# Designing a minibinder against a Desulfocurvibacter africanus VapC toxin

The target is a VapC family toxin from a type II toxin-antitoxin system of Desulfocurvibacter africanus. The binding site is a largely helical surface on which aromatic and other nonpolar side chains lie between acidic ones. The binder is a 63-residue miniprotein with two helices.

Target sequence: MASRLLLDTCALLWWFGNPGKLSAAARQAIEESDLLVSAVSGYEIALKINLGKLELSMDLGELLVAVKAYPGMRPLPVTMEHAAMAGALPFTHKDPFDRIIVAQAKVEGVKIVTSDAVFEEYGVGVVW

Starting binder: METEEEKEVRRIAKRIFREAFSLIQEILKKNKNASKKTRKSIFGLLVKVGEILKLLIKEAKKQ

Folding the sequences together gives this model.
Amino acid sequence: MASRLLLDTCALLWWFGNPGKLSAAARQAIEESDLLVSAVSGYEIALKINLGKLELSMDLGELLVAVKAYPGMRPLPVTMEHAAMAGALPFTHKDPFDRIIVAQAKVEGVKIVTSDAVFEEYGVGVVW
Amino acid sequence: METEEEKEVRRIAKRIFREAFSLIQEILKKNKNASKKTRKSIFGLLVKVGEILKLLIKEAKKQ
């Protein structure tokens, strides 16, 4: 059974739009693992586009279709347990999207594909 | 337990999908006047590629 990894929002966007930005280890891990994509990443991308803080090189709707169609990748809903865990995390990191992703990784028992070492401060495994 | 052959089929399938997605995005950028119908059709094809690749991965596990 293949291991499961959770992609952070940036890793998701790079995989489909500019995979050269990913490390070799991250690319290999994405190819070898079952992948979870948090529903919060869909919210984060849409919100940042709406606020003018993100320009997406691809159509968001087409990206979301790709996530559902990509072999070994599936959306991960945010549960009450995920949300409660995120709210309870130590206040060392204030980005609410990252807190939810960390909480989901802890609850699901998976590592996160991310370039952001801050996630390790929460005791979750990081692949980069 | 996943065999090396199963791992390789899964890896190749993932590369096929990602590369197809990338090429579709590239050609749509070069053809900015592509109709909404054309965009829907080519992404419909990509979805079918994904379905076939998932079947190939599943079949590799039966070996």

At the start, the binder's first helix presents Arg10, Arg11, Lys14 and Arg15 to the area around the target's Glu31 and Glu32. Farther along that helix, Phe17 and Phe21 cover a nonpolar patch made of target Phe16, Met58, Ala66, Ala69, Tyr70 and Pro71. The binder's second helix reaches target Glu62 through Arg39 and Phe43, and target Pro71 through Leu53 and Lys54.

All structures and outcomes here are computed predictions, not measurements, and real binding may differ. Each trial makes replacements in the binder and is compared with the reference, the best design up to that point.

## Trial 1: R15Y/F17Y

With R15Y/F17Y, the modelled interface deteriorates sharply. The binder's Arg15 forms a salt bridge with target Glu31, whereas Tyr15 finds no lasting partner. Binder Tyr17 keeps most of the phenylalanine's contacts, against target Phe16, Ala69, Tyr70 and Pro71, and hydrogen bonds to the backbone of Ala66. That bond may not repay the cost of putting a hydroxyl in a nonpolar patch, though the lost salt bridge could also contribute.

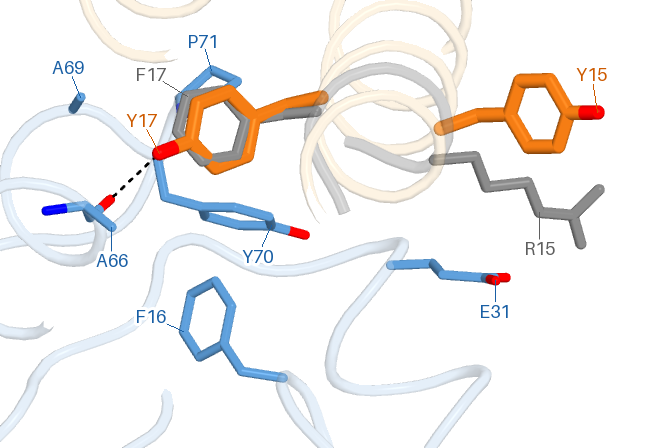
R15Y/F17Y near target Phe16, Glu31, Ala66 and Tyr70, with old side chains in gray, new ones in orange and target residues in blue. Throughout, dashed lines are the polar contacts of just the one model drawn; the description keeps to bonds found in a majority of the models.

## Trial 2: F21W/R39M

F21W/R39M makes the modelled interface deteriorate. Binder Trp21 still lies against target Phe16, Met58 and Ala66, and it adds contact with Glu62 and a hydrogen bond to the Phe16 backbone. On the binder's second helix, neutral Met39 cannot reproduce the arginine's salt bridge with target Glu62. Either the missing charge pair or the bulk of the indole could be responsible.

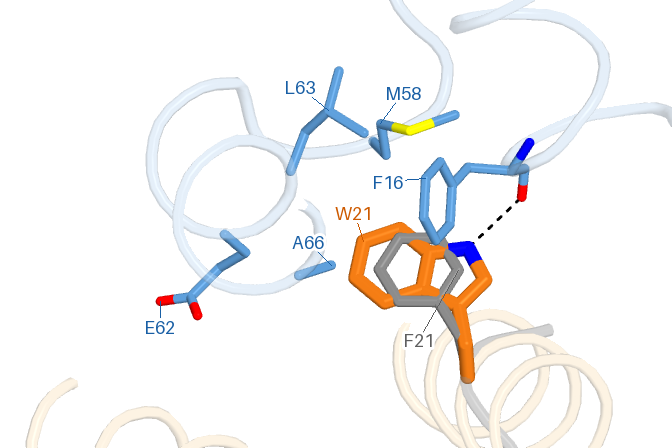
F21W beside target Phe16, Met58, Glu62 and Ala66.

## Trial 3: F21Y/K54M

After F21Y/K54M, the modelled interface is essentially unchanged. Binder Tyr21 meets the same target residues as the phenylalanine, suggesting that there is room for a hydroxyl here. Binder Met54 stays against target Pro71 but gives up the lysine's contact with Ala69 and its hydrogen bond to the Lys68 backbone. Binder Val47 now touches target Ala69, which may compensate.

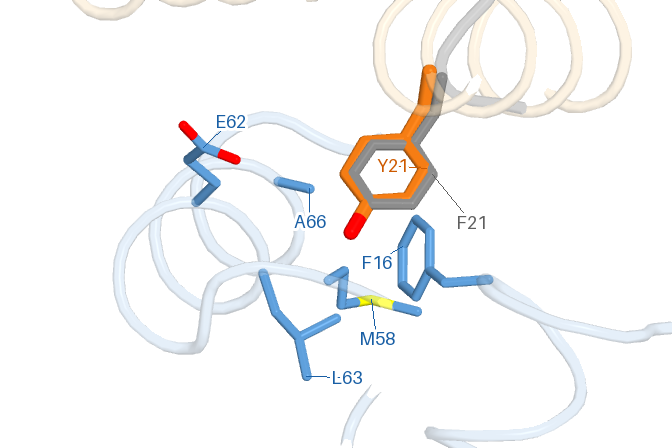
F21Y among target Phe16, Met58, Glu62 and Ala66.

## Trial 4: F17D/F21M

The modelled interface deteriorates greatly under F17D/F21M. Binder Asp17 touches only target Tyr70 and Pro71, leaving Phe16, Ala66 and Ala69, while binder Met21 retains target Phe16 and Met58 but loses Ala66. Both central rings are gone, and a carboxylate now faces a surface poorly suited to replacing the water around it. This is a likely explanation, although the two replacements cannot be weighed separately.

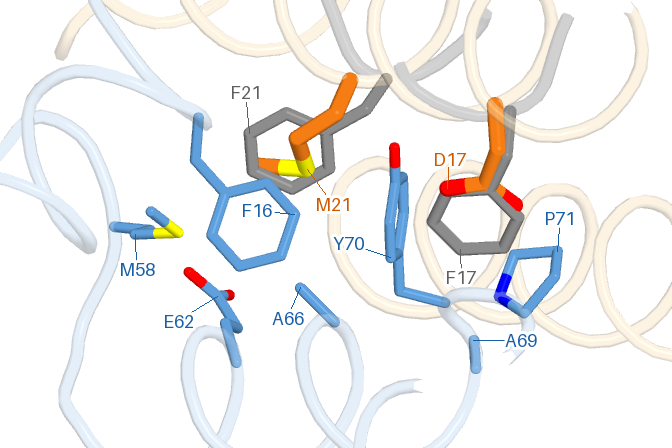
F17D/F21M facing target Phe16, Met58, Ala66, Ala69, Tyr70 and Pro71.

## Trial 5: E4P/K36R

E4P/K36R leaves the modelled interface about where it was. Neither binder position engages the target consistently, before or after. Proline often disrupts a helix, but position 4 is at the beginning of the first one, where it is more easily accommodated. Arginine at position 36 preserves the lysine's charge.

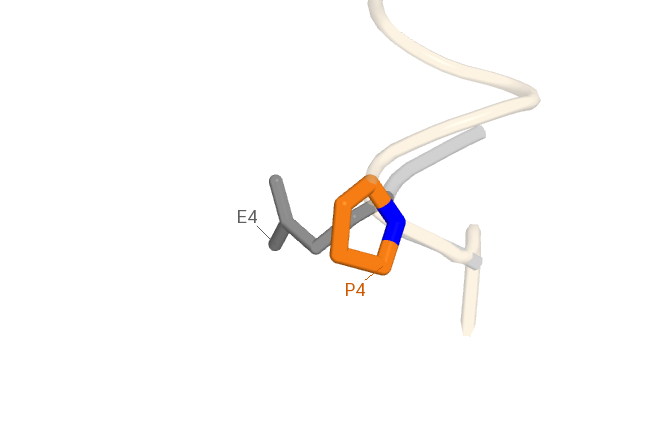
E4P, with no target residue near enough to be drawn.

## Trial 6: R11K/Q25M

With R11K/Q25M, the modelled interface holds level. Binder Lys11 touches target Glu32 but lacks the arginine's salt bridge to it and its contact with Glu31. Binder Met25 trades the glutamine's hydrogen bond to target Glu62 for contact with Ser57, while remaining against Met58. These polar interactions may be dispensable, or the methionine's added contact may offset their loss.

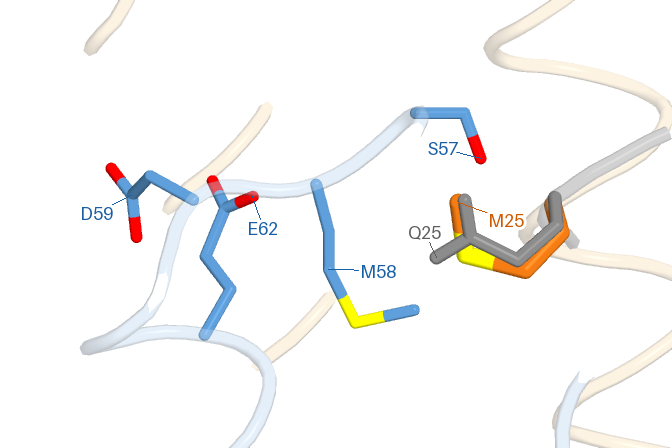
Q25M next to target Ser57, Met58 and Glu62.

## Trial 7: R15K/A20F

R15K/A20F produces no clear change in the modelled interface. Binder Lys15 remains positive but does not keep the arginine's salt bridge with target Glu31, so that bridge appears not to be essential. Binder Phe20, like the alanine before it, has no persistent contact with the target. A larger hydrophobic side chain seems to offer little at this position.

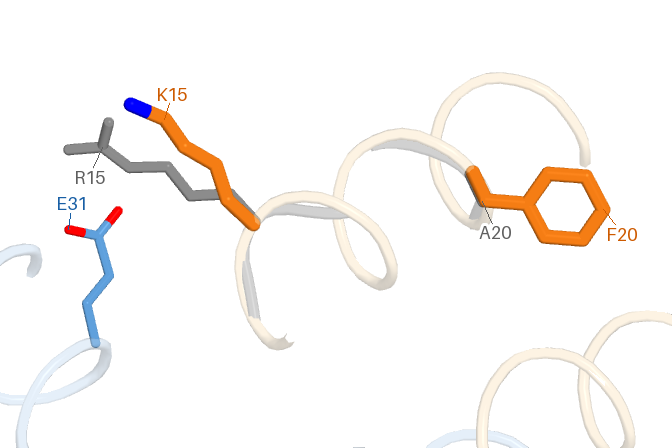
R15K/A20F, shown with target Glu31.

## Trial 8: A13E/K14R

A steep deterioration of the modelled interface follows A13E/K14R. The binder's Ala13 only grazes target Pro71, and Glu13 loses even that. Binder Lys14 lies along target Glu31, Tyr70 and Pro71 and hydrogen bonds to the backbones of Ile30, Ser33 and Tyr70. Arg14 keeps the Ser33 bond, loses the other two, and gains a bond to the target's Pro71 backbone and a salt bridge with Asp34.

Since the arginine remains well connected, the contacts do not readily explain so large a decline. The guanidinium may fit awkwardly, or the new acid may be unwelcome near a nonpolar surface.

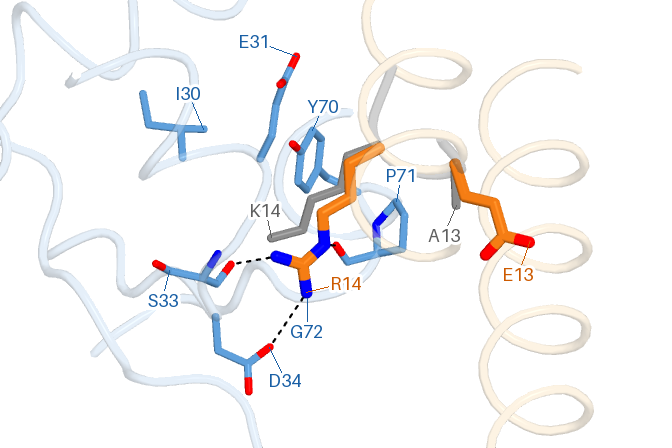
A13E/K14R near target Ile30, Glu31, Ser33, Asp34, Tyr70 and Pro71.

## Trial 9: R11N/F43Y

On introducing R11N/F43Y, the modelled interface deteriorates. Short, neutral Asn11 of the binder hardly reaches target Glu31 and Glu32, so the salt bridge to Glu32 disappears. The bridge from binder Arg15 to target Glu31 goes too. Binder Tyr43 rests against target Glu62 as the phenylalanine does, with no hydrogen bond gained. Weaker charge pairing and an unpaired hydroxyl are both plausible causes.

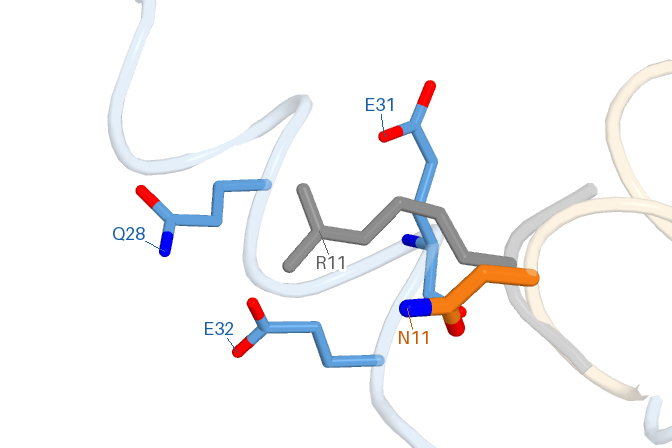
R11N opposite target Gln28, Glu31 and Glu32.

## Trial 10: K14E/R15E

K14E/R15E causes the modelled interface to deteriorate severely. Binder Glu14 still touches target Tyr70 and Pro71 but has none of the lysine's backbone hydrogen bonds, and binder Glu15 disengages from target Glu31. The salt bridge between binder Arg11 and target Glu32 is also lost. Two charge reversals beside the target's Glu31, Glu32 and Asp34 probably turn local attraction into repulsion.

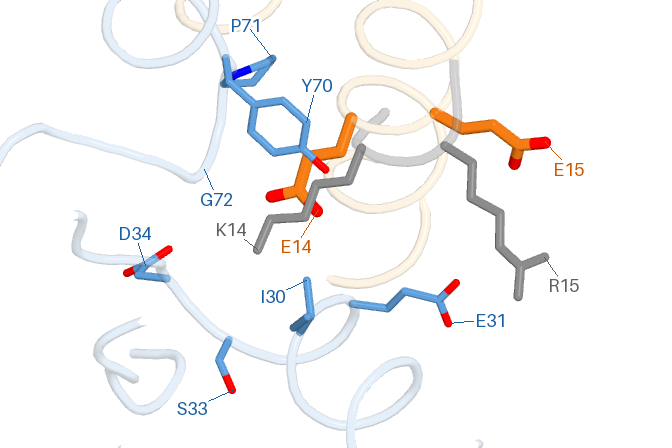
K14E/R15E near target Glu31, Asp34, Tyr70 and Pro71.

## Trial 11: R15M/F43L

The modelled interface deteriorates with R15M/F43L. Binder Met15 only brushes target Glu31, where the arginine makes a salt bridge, and binder Leu43 keeps the contact with target Glu62. New contacts from binder Leu28 to target Met58 and from binder Leu46 to target Ala66 do not make up the difference. Trial 7 tolerates losing the same bridge, so the cost may lie in removing the positive charge altogether or in losing the ring at position 43.

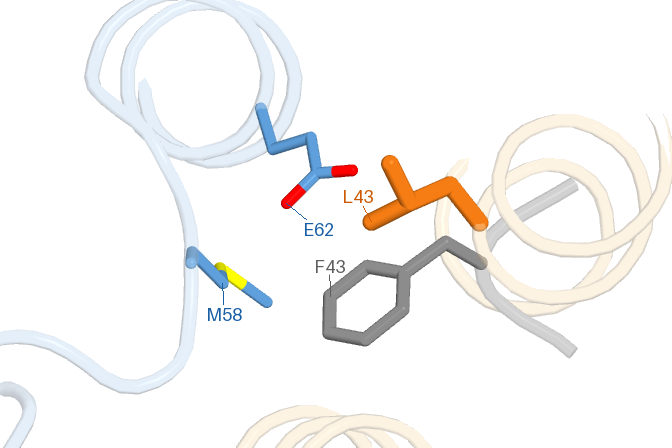
F43L beside target Met58 and Glu62.

## Trial 12: R15K/F43Y

R15K/F43Y results in a deterioration of the modelled interface. Binder Lys15 again lets go of target Glu31, and binder Tyr43 again touches Glu62 without bonding to it. R15K is tolerated in trial 7, while both designs containing F43Y decline. Suspicion therefore falls on the tyrosine, although it is not tested alone and its own contacts reveal no obvious defect.

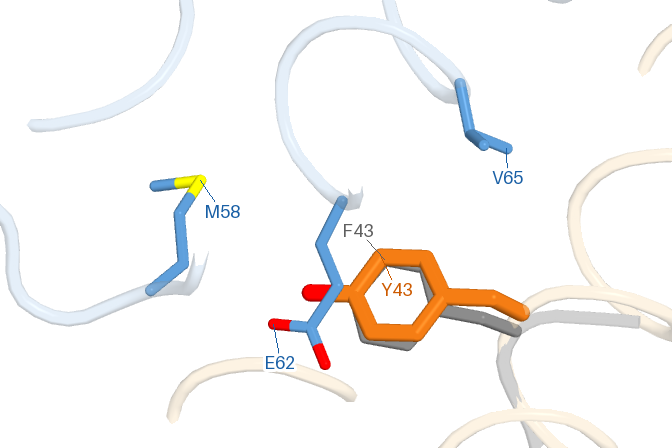
F43Y alongside target Met58, Glu62 and Val65.

## Trial 13: R15K/Q25M

Under R15K/Q25M, the modelled interface neither improves nor deteriorates appreciably. This time binder Lys15 touches target Glu31, though without a salt bridge. Binder Met25 stays against target Met58 and drops the glutamine's hydrogen bond to Glu62. Another neutral result with R15K strengthens the inference that tyrosine is the liability in trial 12.

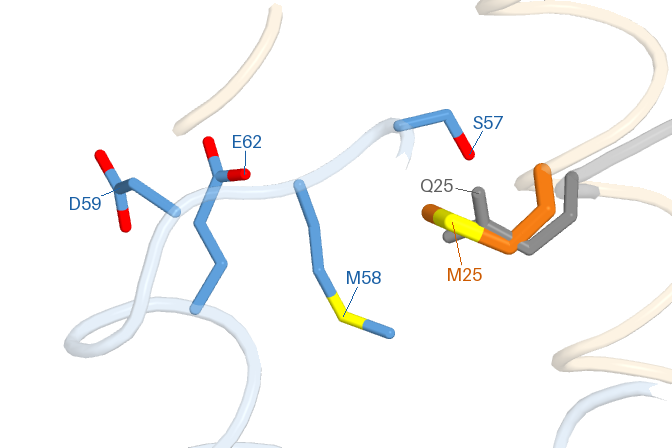
Q25M near target Ser57, Met58 and Glu62.

## Trial 14: E2K/F43I

With E2K/F43I, the modelled interface deteriorates. The binder's Glu2 lightly touches target Met1 and Ala2, and Lys2 does not hold that contact. Binder Ile43 reaches target Met58 and Val65 as well as Glu62, so touching more residues is no guarantee of a better design. The reason for the decline is unclear, but a beta-branched side chain is less comfortable in a helix and cannot reproduce a ring's flat face.

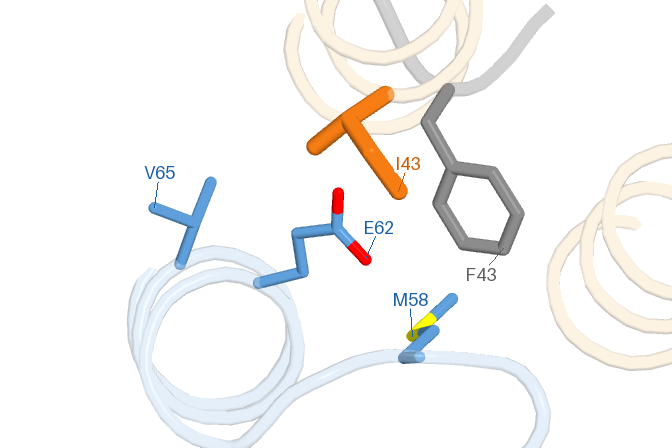
F43I against target Met58, Glu62 and Val65.

## Trial 15: R18F/F43H

The modelled interface stays much the same after R18F/F43H. Binder Phe18 preserves the arginine's contacts with target Trp15 and Pro19 while forgoing its hydrogen bond to the Trp15 backbone, which suggests that covering those rings matters more than the bond. Binder His43 touches target Gly61, Glu62 and Val65. A compact, flat ring may suit that spot, although a benefit from Phe18 could be masking a cost.

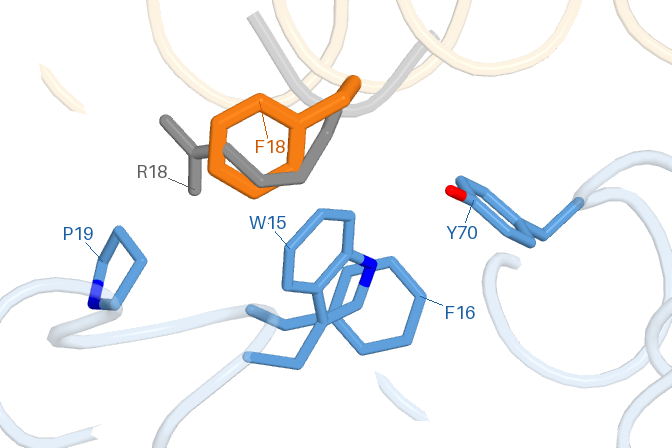
R18F beside target Trp15, Phe16, Pro19 and Tyr70.

## Trial 16: K14I/K54W

With K14I/K54W, the modelled interface improves, and this design becomes the reference. Binder Ile14 keeps the lysine's contacts with target Glu31, Tyr70 and Pro71 but abandons its backbone hydrogen bonds. Binder Trp54 lies over target Pro71 and Gly72, giving up Ala69 and the bond to the Lys68 backbone. Elsewhere, binder Arg10 gains a salt bridge with target Asp34, and binder Phe43 reaches target Val65.

Both new side chains place nonpolar surface around the target's Pro71, and aromatic rings often stack well against proline. Burying them may cost less than stripping water from two lysines, but the gain can only be credited to the pair.

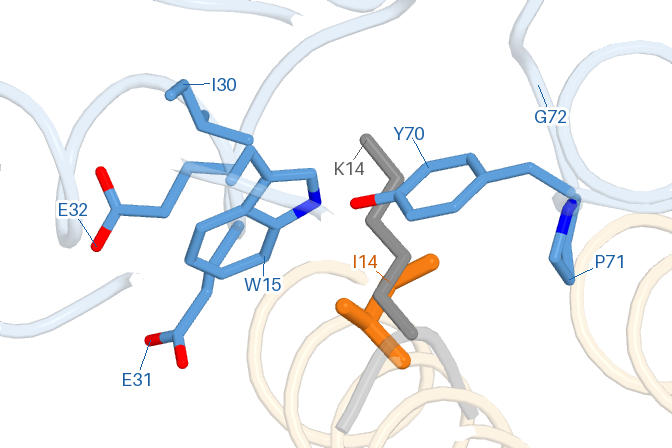
K14I near target Ile30, Glu31, Tyr70 and Pro71.

## Trial 17: F17L/F21H

F17L/F21H makes the modelled interface deteriorate drastically. In the reference, binder Phe17 covers target Ala69, Tyr70 and Pro71, and binder Phe21 covers target Phe16, Met58 and Ala66. The variant cannot be placed reliably on the target, so its contacts are unknown. As in trial 4, losing both phenyl rings probably undermines the hydrophobic center, here by substituting a smaller leucine and a more polar histidine.

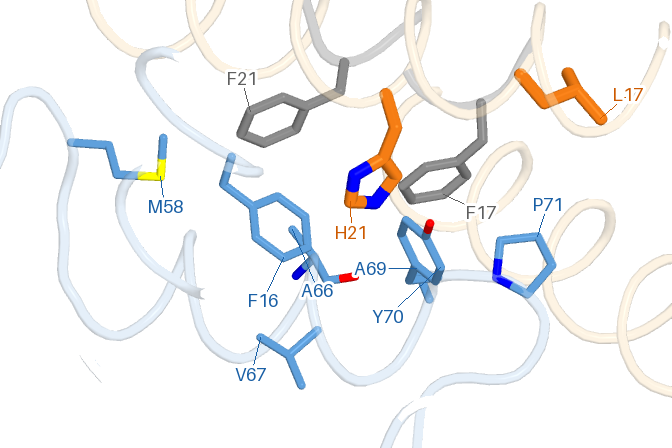
F17L/F21H laid onto the reference's pose, near target Phe16, Met58, Ala66, Tyr70 and Pro71.

## Trial 18: Q25M/K58E

The modelled interface improves with Q25M/K58E, which is carried into the reference alongside K14I/K54W. Binder Met25 touches target Ser57 and Met58, where the glutamine touches only Met58. The binder's position 58, on its second helix, stays clear of the target as either lysine or glutamate.

Q25M brings no net gain in trials 6 and 13, but there it sacrifices a hydrogen bond to target Glu62 that Gln25 has already lost in the design modified here. That may explain the difference. An indirect effect of K58E on the binder's charge or helix stability is also possible.

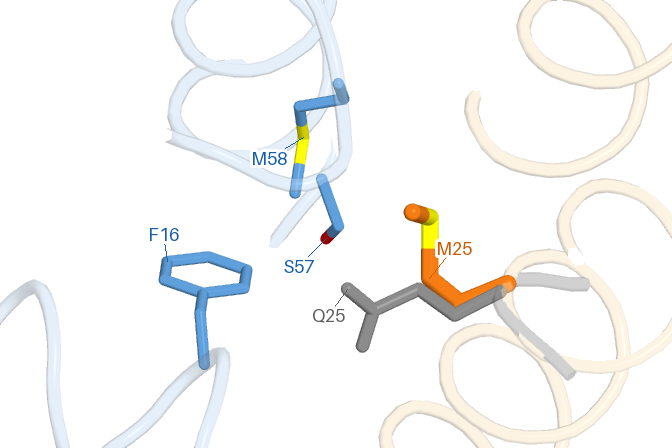
Q25M beside target Phe16, Ser57 and Met58.

## Trial 19: I14L/W54K

After I14L/W54K, the modelled interface deteriorates, and the reference stands. Binder Leu14 keeps the isoleucine's contacts with target Tyr70 and Pro71 and adds Glu31. Restoring binder Lys54 recovers the hydrogen bond to the target's Lys68 backbone and retains Pro71, but loses Gly72. The salt bridge from binder Arg10 to target Asp34 also disappears. The result fits a useful role for the tryptophan's broad face, though the altered branching at position 14 may matter too.

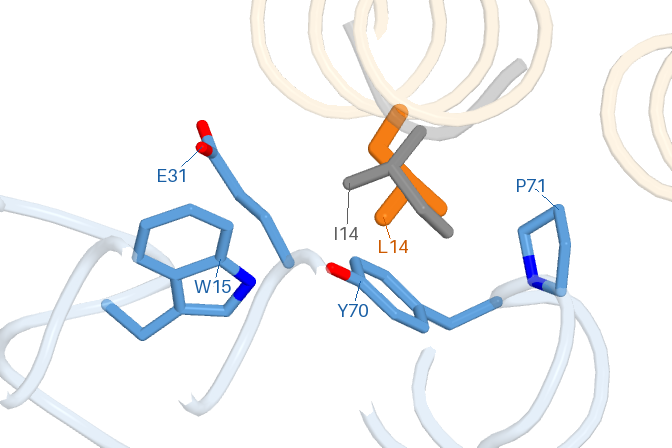
I14L near target Trp15, Glu31, Tyr70 and Pro71.

## The resulting design

The best design overall comes from trial 18 and carries K14I/Q25M/K54W/K58E. Its modelled interface is greatly improved over the start and is predicted with confidence.

Final binder: METEEEKEVRRIAIRIFREAFSLIMEILKKNKNASKKTRKSIFGLLVKVGEILWLLIEEAKKQ

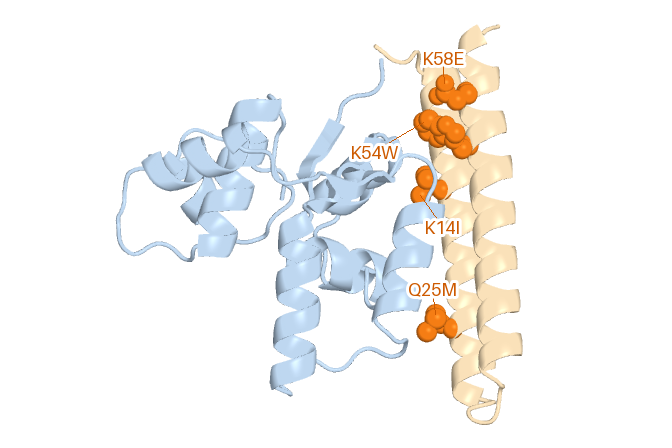
The whole final complex, with the target in pale blue, the binder in pale orange and the side chains that differ from the start as orange spheres.

## What the predictions favor

The predictions favor an aromatic center, with binder Phe17 against target Ala69, Tyr70 and Pro71, and binder Phe21 against target Phe16, Met58 and Ala66. Tyrosine is tolerated at position 21, whereas every design that replaces Phe17 fares much worse, always with a second replacement present.

Around that center they favor nonpolar coverage, even at the expense of hydrogen bonds. Binder Ile14 and Trp54 work as a pair around target Pro71, which binder Leu53 also touches. Binder Met25 suits target Ser57 and Met58, at least alongside K58E in the improved design. Binder position 18 can cover target Trp15 and Pro19 with arginine or phenylalanine. Position 43, facing target Met58, Glu62 and Val65, is best left as phenylalanine: histidine appears acceptable, but designs with tyrosine, leucine or isoleucine decline.

At the acidic edges, the predictions favor positive side chains. Binder Arg10, Arg11, Arg15 and Arg39 pair with target Asp34, Glu32, Glu31 and Glu62, respectively, and lysine is tolerated at binder position 11 or 15. Designs that neutralize binder position 11, 15 or 39 all decline, though none isolates that change. The clearest things to avoid are acids at binder positions 14 and 15, the A13E/K14R combination, and the loss of both central phenylalanines.